User: The target is a YhcH/YjgK/YiaL family protein from Pygmaiobacter massiliensis: MILDNIAHRDSYRQMADLTQVLEYMAEQTVQTMPEAPMQLREGEVFVNPARFTTKPLEECRFELHRNFADVHYILEGSETIIVADIAETTETTPYNQTQDISFATCTKGVVCTLYPGDFLVCFPQDAHRVGIMQNAPAPVKKLIGKIKM
The starting antibody Fv: VH: QVQLVQSGGEVKKPGASVKVSCKASGYRFEVYDLSWVRQAPGQGLEWMGWIDPFEGETNYEQKFQGRVTMTTDTSTGTAYMELRSLTSDDTAVYYCARDDTGYSTYTYFFDLYVWGQGTTVTVSS VL: DIQLTQSPDSLAVSLGERATINCKSSQSVVHPFTWKYNLAWYQQKPGQPPKLLIYWINFQASGVPDRFSGSGSGTDFTLTISSLQAEDVAVYYCQQDYRRSLTFGGGTKVDIK

This is the structural model for those sequences.
Amino acid sequence: MILDNIAHRDSYRQMADLTQVLEYMAEQTVQTMPEAPMQLREGEVFVNPARFTTKPLEECRFELHRNFADVHYILEGSETIIVADIAETTETTPYNQTQDISFATCTKGVVCTLYPGDFLVCFPQDAHRVGIMQNAPAPVKKLIGKIKM
Amino acid sequence: QVQLVQSGGEVKKPGASVKVSCKASGYRFEVYDLSWVRQAPGQGLEWMGWIDPFEGETNYEQKFQGRVTMTTDTSTGTAYMELRSLTSDDTAVYYCARDDTGYSTYTYFFDLYVWGQGTTVTVSS
Amino acid sequence: DIQLTQSPDSLAVSLGERATINCKSSQSVVHPFTWKYNLAWYQQKPGQPPKLLIYWINFQASGVPDRFSGSGSGTDFTLTISSLQAEDVAVYYCQQDYRRSLTFGGGTKVDIK
């Protein structure tokens, strides 16, 4: 996993796909965020907008992806994400190949609280429990980059 | 346990309005959107719209735009659907349903996981 | 507007036999924010509210028996009941969303032959 701020994106210049995602994200505001997935390179690098209300930890699940890495980037609000090694997880659902997702449980993890400008990269080995509130449910507006592995 | 309990059945005359309630329990009411779905006798399911309880945002199906109002009371965990200018074509069972949008990469999919028991509204002259 | 057409309107199947229900979309149901297919299936028994069976085309909802499966892509989708049981007599609906607006198919009634 990588946890950093958009201001430091030049540190990742040797990772071409990540750089492409971060440069796009740096150009966006809440007012300019896309209404639909933005293809940066067709089928290989794209960015999904997301708008949701954060929820209690016990209502949040770990996700795993096999074909894409995630880049979570906050435009407005805050989100807590817990990251765990896939080796420490127990899958609770079969892998869905069409949606590139399965769900899991885990008792371990690194707690990452993201504010506007923060980004978190989750590679396929990084199970991530997402959408977690800090103190109370609150709205979040974010971009989720997808990088084909 | 997550539950949606709806108000009792109603009989209305044409031109009246009806307001159906949906009391939620067992979860944080403000976190999940609620849809309203109706089913006329012997007919299929018809989506009417949804409401976001946190911000009060609504999205109404075009057919109901101007006749329907969806509201919530977060202090009681209750959603309301009001349908105005009733006709006999509005005779149906009305359901509330919680969208299980548990956050993920795919949270914009509206899957109606938890349903209320339904409220029968009969419109007759 | 996306329209969903289910076929057949009704279906009679012997106990233990396979039931197959089709749903056709007037256009691709790819969610604009995720570029994934966005189709669900519901079961409704007489006098009861609908029950979610399948979401995201082929992902079983919690507590749904393994005999229920979904498949499909593009505009053509299928619900399969691999071995029909007596409790599976119901009406089945497909549902899609697009830009957070929902559409249901017309329903398929499944009975025991």
How does it sit?

Expert: All structures and outcomes here are computed predictions, not laboratory measurements. Numbering is sequential along each chain; binder residues carry VH or VL, and unprefixed residues are the target's.

CDR-H1 lies against Lys55, Pro56, Glu59 and Pro137, with CDR-H2 on Ala138 and Pro139. CDR-H3 reaches Phe52, Glu63 and Lys146, while VL covers Pro37, Asn96, Gln99, Ile101 and Phe103. This design is the first incumbent, against which mutants are compared.

User: Take VH Y32M with VL Y37I. VH Tyr32 hydrogen-bonds to Glu59; VL Tyr37 grazes Thr98 and Gln99. Does predicted binding rise?

Expert: No, it falls. Methionine touches Glu59 but cannot replace the hydroxyl's bond, and isoleucine makes no lasting contact. The pose shifts, perhaps from losing those anchors.

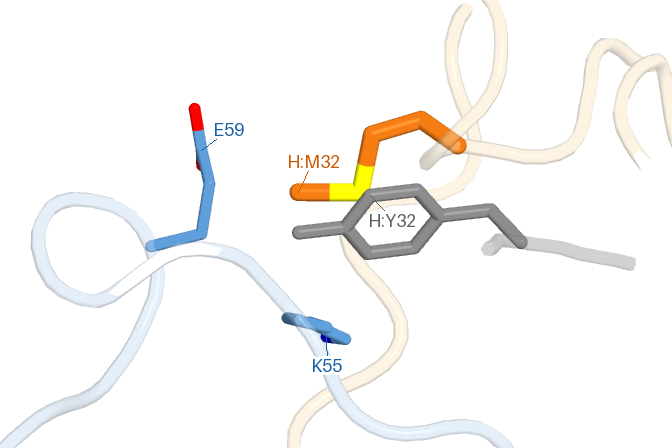
VH Y32M near Lys55 and Glu59, with the old side chain gray, the new orange and target residues blue. The close-ups each come from a single predicted structure, whose polar contacts are dashed; the text follows the consensus of the predictions, so the two can differ.

User: Next, VH R28G and Y103S. The arginine rests on Pro56 and Pro137; the tyrosine contacts Phe52, Val130, Gly131 and Lys142. Is this mutant expected to bind less well than the incumbent?

Expert: Yes, weaker binding is predicted. Neither small replacement holds the target, so lost packing may contribute, though the blame cannot be divided.

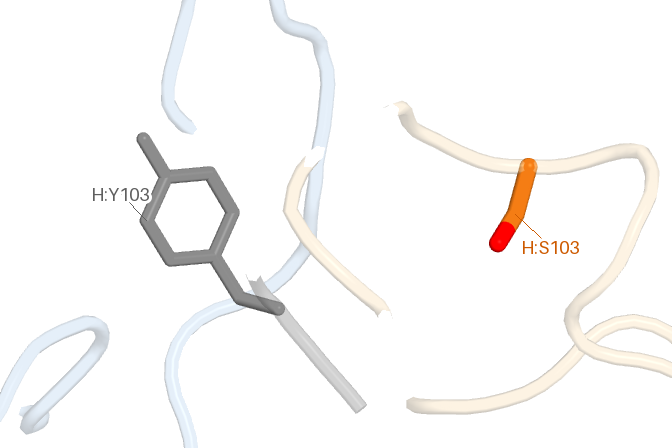
VH Y103S, old binder overlaid on the new pose, with no target residue near enough to draw.

User: What is expected of VH E30D and F109Y? The glutamate lies against Pro137; the phenylalanine has no stable contact.

Expert: Diminished binding is predicted. VH Tyr109 gains a hydrogen bond to Arg61, but the shorter aspartate hardly reaches Pro137 and VH Tyr106 leaves Ile101, possibly outweighing that gain.

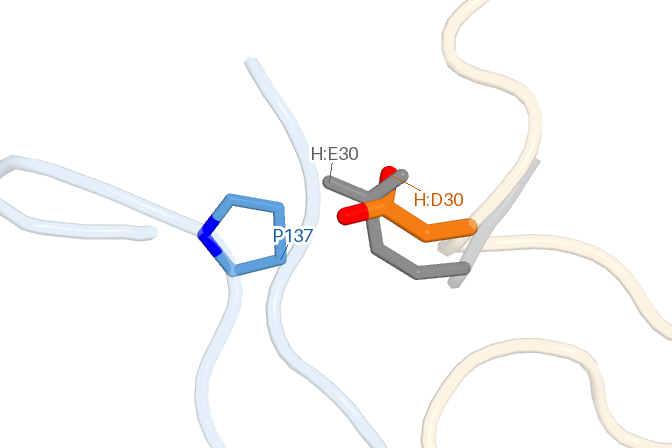
VH E30D beside Pro137.

User: Both VH Tyr106 and VL Phe59 touch Ile101, the latter also Asn96. Going by predicted binding, is VH Y106S with VL F59M worth synthesizing?

Expert: Probably not; predicted binding looks unchanged. Both leave Ile101, but methionine keeps Asn96, and serine's new bond to the Gln99 backbone may compensate.

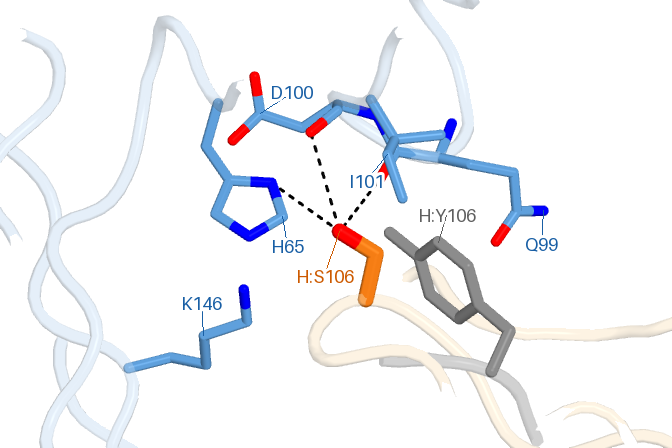
VH Y106S near Gln99, Asp100 and Ile101, old binder overlaid on the new pose.

User: VH Phe54 covers Ala138 and Pro139; VL His31 brushes Pro37. Would VH F54Y with VL H31F be predicted to bind less well?

Expert: No, it is predicted to bind better and becomes the incumbent. Both new rings keep the old contacts, leaving the gain unexplained locally. It may come from VH Tyr106 moving from Ile101 to Phe46 and Asn48.

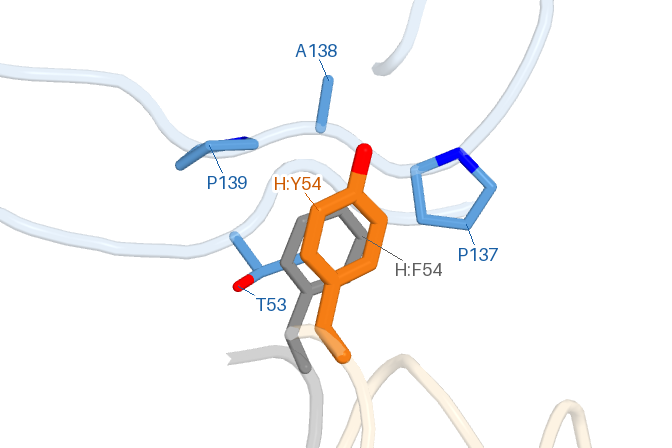
VH F54Y beside Ala138 and Pro139.

User: Now VH T105S and Y108F. The threonine bonds to Asn48, Glu63, His65, Asp70 and Lys146; the tyrosine lies along Ala50, Arg51 and Phe52. Does predicted binding rise?

Expert: No, it stays flat. Serine preserves the polar network. Phenylalanine loses hydrogen bonds to the Ala50 and Arg51 backbones, suggesting that these add little.

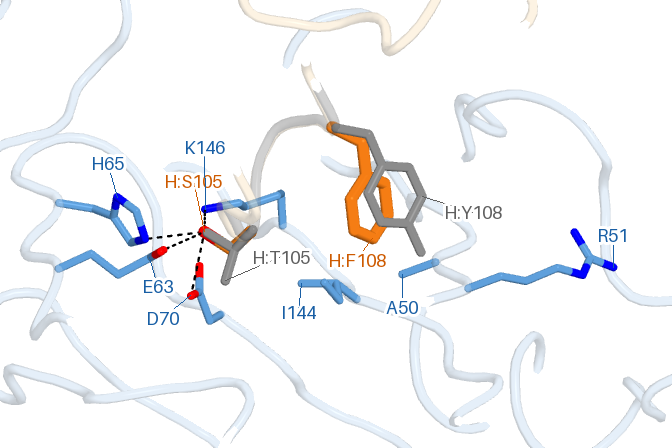
VH T105S and Y108F among Ala50, Arg51, Glu63, His65 and Asp70.

User: Is weaker binding expected from VH Y54S with VL Y55D? VH Tyr54 covers Ala138 and Pro139, and framework VL Tyr55 skims Arg61.

Expert: Yes, weaker binding is predicted. Neither replacement keeps contact, and VL loses backbone bonds at Thr98 and Gln99. Serine is probably too small for its patch, though the framework charge could also hurt.

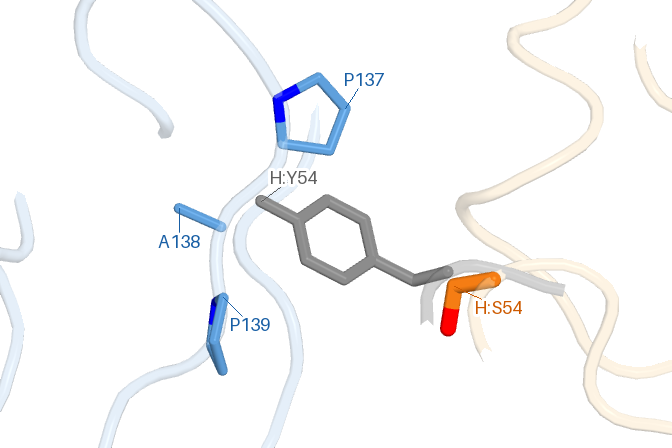
VH Y54S near Pro137, Ala138 and Pro139.

User: What is expected of VH V31S and Y54L? The valine touches Lys55 and Pro137; the tyrosine, Ala138 and Pro139.

Expert: Improved binding is predicted, and both are carried forward. Serine bonds to the Thr54 backbone, leucine keeps Ala138, and the VH Arg28 backbone bonds to Glu59. The added bonds may seat CDR-H1 better.

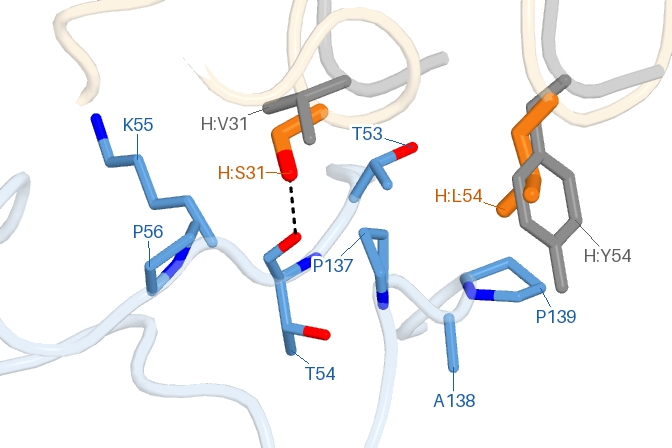
VH V31S and Y54L near Thr54, Lys55 and Ala138.

User: Is VH S31T with VL F59S worth synthesizing? The serine bonds to Thr54; the phenylalanine rests on Asn96, Ile101 and Phe103.

Expert: No, it is predicted to bind worse. Threonine loses the Thr54 bond despite its hydroxyl, and VL Ser59 bonds to Asn96 but abandons the hydrophobic pair. Either loss could matter.

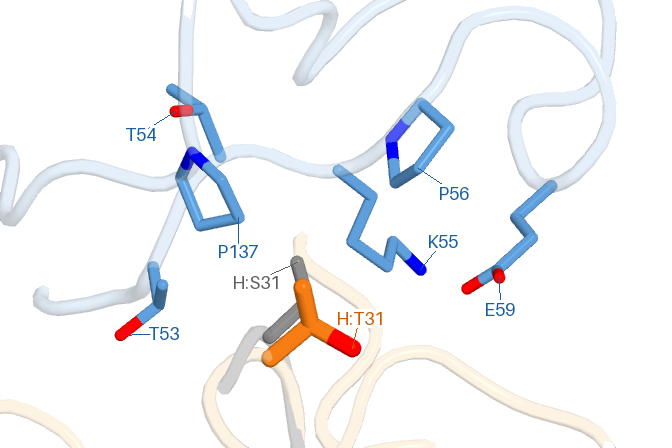
VH S31T near Thr54, Lys55 and Pro137.

User: VH Leu54 sits on Ala138, and VH Thr101 grazes Lys55. Would VH L54F with T101I be predicted to bind less well?

Expert: Yes, far less well in the prediction. Phenylalanine touches more, spanning Thr53 and Pro137 to Pro139, while isoleucine still grazes Lys55. VH Arg28 loses its Glu59 bond, but the contacts hardly explain so large a drop.

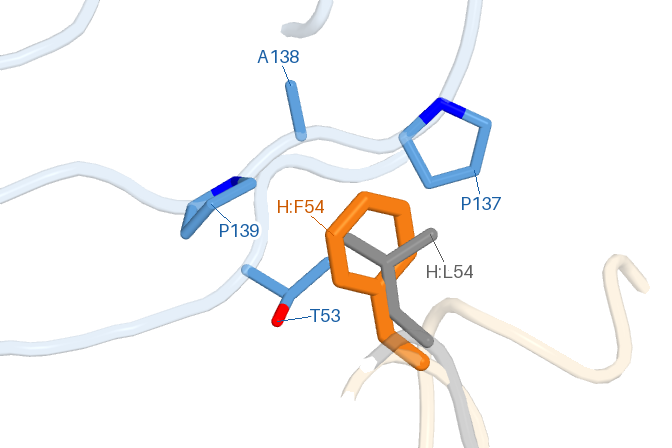
VH L54F beside Thr53, Pro137, Ala138 and Pro139.

User: Consider VH E30F and Y103G. The glutamate touches Pro137; the tyrosine, Phe52, Val130 and Ile144. Does predicted binding rise?

Expert: No, it falls sharply. No reliable pose emerges, so there are no new contacts to interpret, and neither substitution can be singled out.

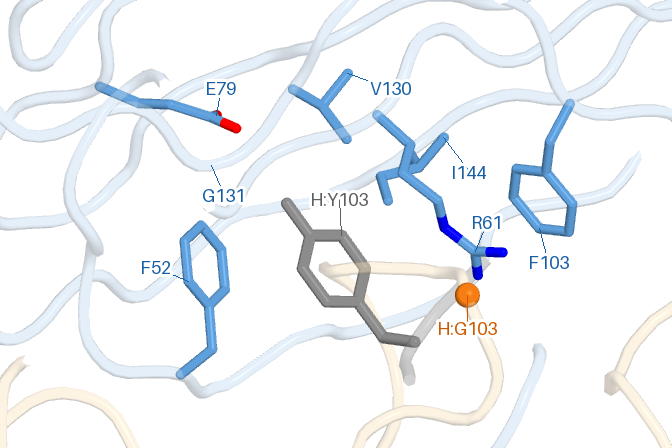
VH Y103G laid onto the earlier pose, near Phe52, Val130 and Ile144.

User: Is weaker binding expected from VH E30P and Y106F? The glutamate touches Pro137; the tyrosine now contacts Phe46, Asn48, His65, Phe68, Asp100 and Lys146.

Expert: Yes, weaker binding is predicted. Proline keeps Pro137, but phenylalanine moves to Gln99 and Ile101, perhaps because it cannot hydrogen-bond to Asp100. Proline could also constrain CDR-H1.

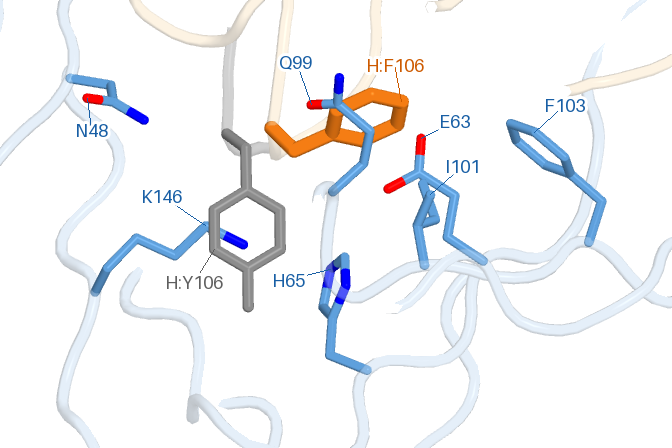
VH Y106F near His65, Gln99 and Ile101.

User: What is expected of VH R28S and T105I? The arginine contacts Pro56, Glu59 and Pro137; the threonine holds its polar network around Glu63.

Expert: Improved binding is predicted, making this the incumbent. Serine keeps Pro56 and the backbone bond to Glu59, while isoleucine merely brushes Asn48. The contacts do not explain the gain; possibly the network barely repays the cost of stripping water from its polar groups.

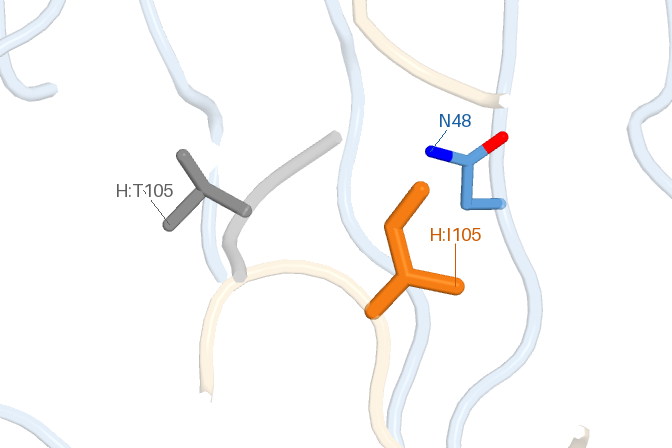
VH T105I near Asn48, old binder overlaid on the new pose.

User: Is VH I105G with T107D worth synthesizing? The isoleucine brushes Asn48, and the threonine has no lasting contact.

Expert: Probably not; predicted binding looks unchanged. Glycine skims Glu63 and aspartate stays clear, suggesting that neither position carries much here.

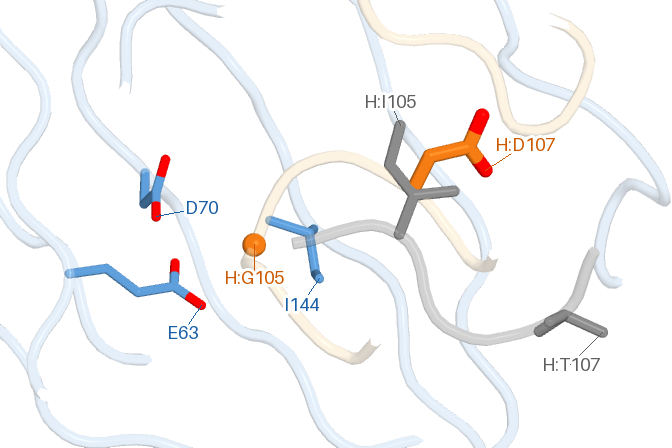
VH I105G and T107D near Glu63, Asp70 and Ile144, old binder overlaid on the new pose.

User: Would VH D52N with Y103G be predicted to bind less well? The aspartate grazes Thr53; the tyrosine touches Phe52 and Val130 and bonds to Glu79 and Gly131.

Expert: No, about as well in the prediction. Asparagine still grazes Thr53, and glycine's backbone bonds to Arg61. VH Ile105 moves onto Phe52, Lys55 and Gly131, apparently filling in for the ring. The earlier mutants that lose this tyrosine have no such isoleucine.

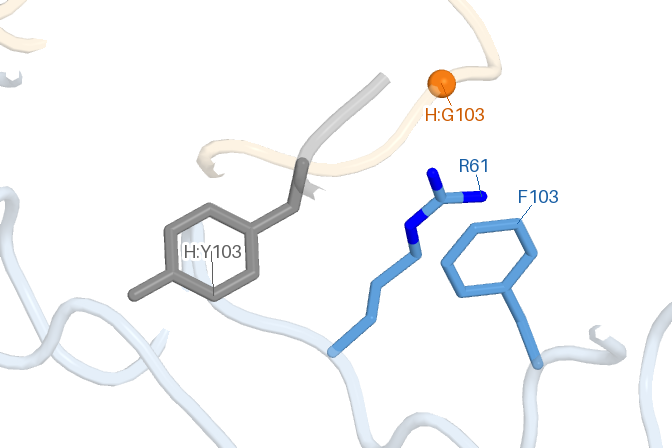
VH Y103G near Arg61 and Phe103, old binder overlaid on the new pose.

User: Take VH I105L and Y108L, whose old residues lightly touch Asn48 and Arg51, respectively. Does predicted binding rise?

Expert: No, it stays flat. VH Leu105 skims Pro49, Ala50 and Ile144, and VH Leu108 makes no firm contact. Such marginal contacts probably count for little.

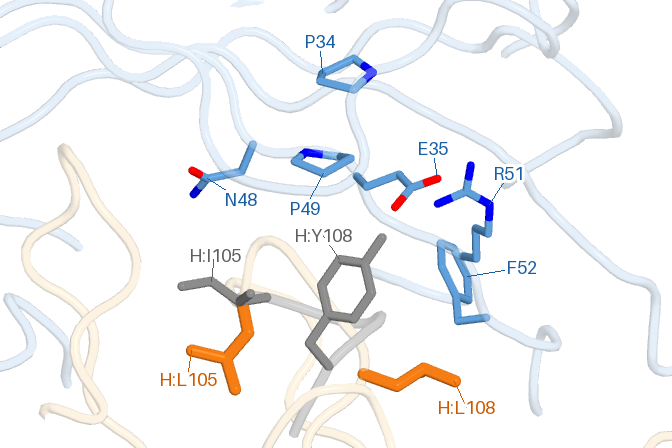
VH I105L and Y108L near Asn48, Pro49, Arg51 and Phe52.

User: Which design is best overall?

Expert: The one carrying VH R28S, V31S, F54L and T105I with VL H31F. It has a confidently modelled interface and is predicted to bind far better than the start: VH: QVQLVQSGGEVKKPGASVKVSCKASGYSFESYDLSWVRQAPGQGLEWMGWIDPLEGETNYEQKFQGRVTMTTDTSTGTAYMELRSLTSDDTAVYYCARDDTGYSIYTYFFDLYVWGQGTTVTVSS VL: DIQLTQSPDSLAVSLGERATINCKSSQSVVFPFTWKYNLAWYQQKPGQPPKLLIYWINFQASGVPDRFSGSGSGTDFTLTISSLQAEDVAVYYCQQDYRRSLTFGGGTKVDIK

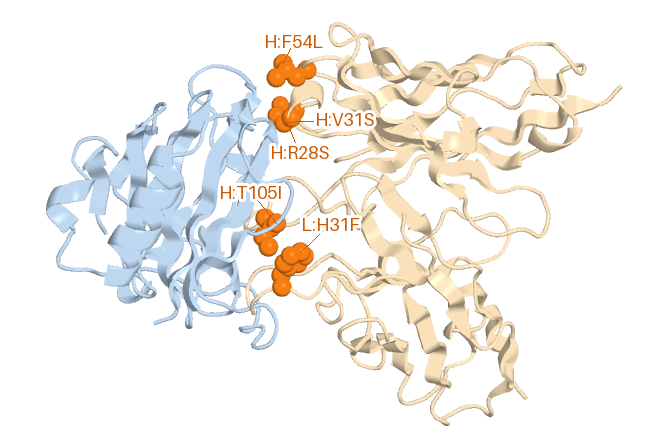
The final complex, target pale blue and binder pale orange, with side chains that differ from the start as orange spheres.

User: What does this target want from a binder?

Expert: The substitutions come in pairs, so individual roles remain inferences. The predictions favor CDR-H1 fitted closely along Thr54 to Glu59: VH Ser31 bonding to the target backbone, VH Tyr32 and the VH Ser28 backbone bonding to Glu59, and VH Glu30 on Pro137. Ala138 and Pro139 suit a sizeable hydrophobic side chain such as VH Leu54.

Phe52 and Val130 take VH Tyr103, although a neighboring hydrophobe can apparently cover Phe52 instead. VH Tyr106 is worth keeping, though its contacts vary. VL Trp56 and VL Phe59 supply aromatic cover around Ile101 and Phe103, and VL Arg99 forms a salt bridge with Glu35. VH positions 105, 107 and 108 look tolerant.

The predictions argue against giving up the CDR-H1 hydrogen bonds, shrinking VH Leu54 or VL Phe59 to serine, or removing VH Tyr103 with nothing to replace its packing. Extra contacts alone do not guarantee better predicted binding.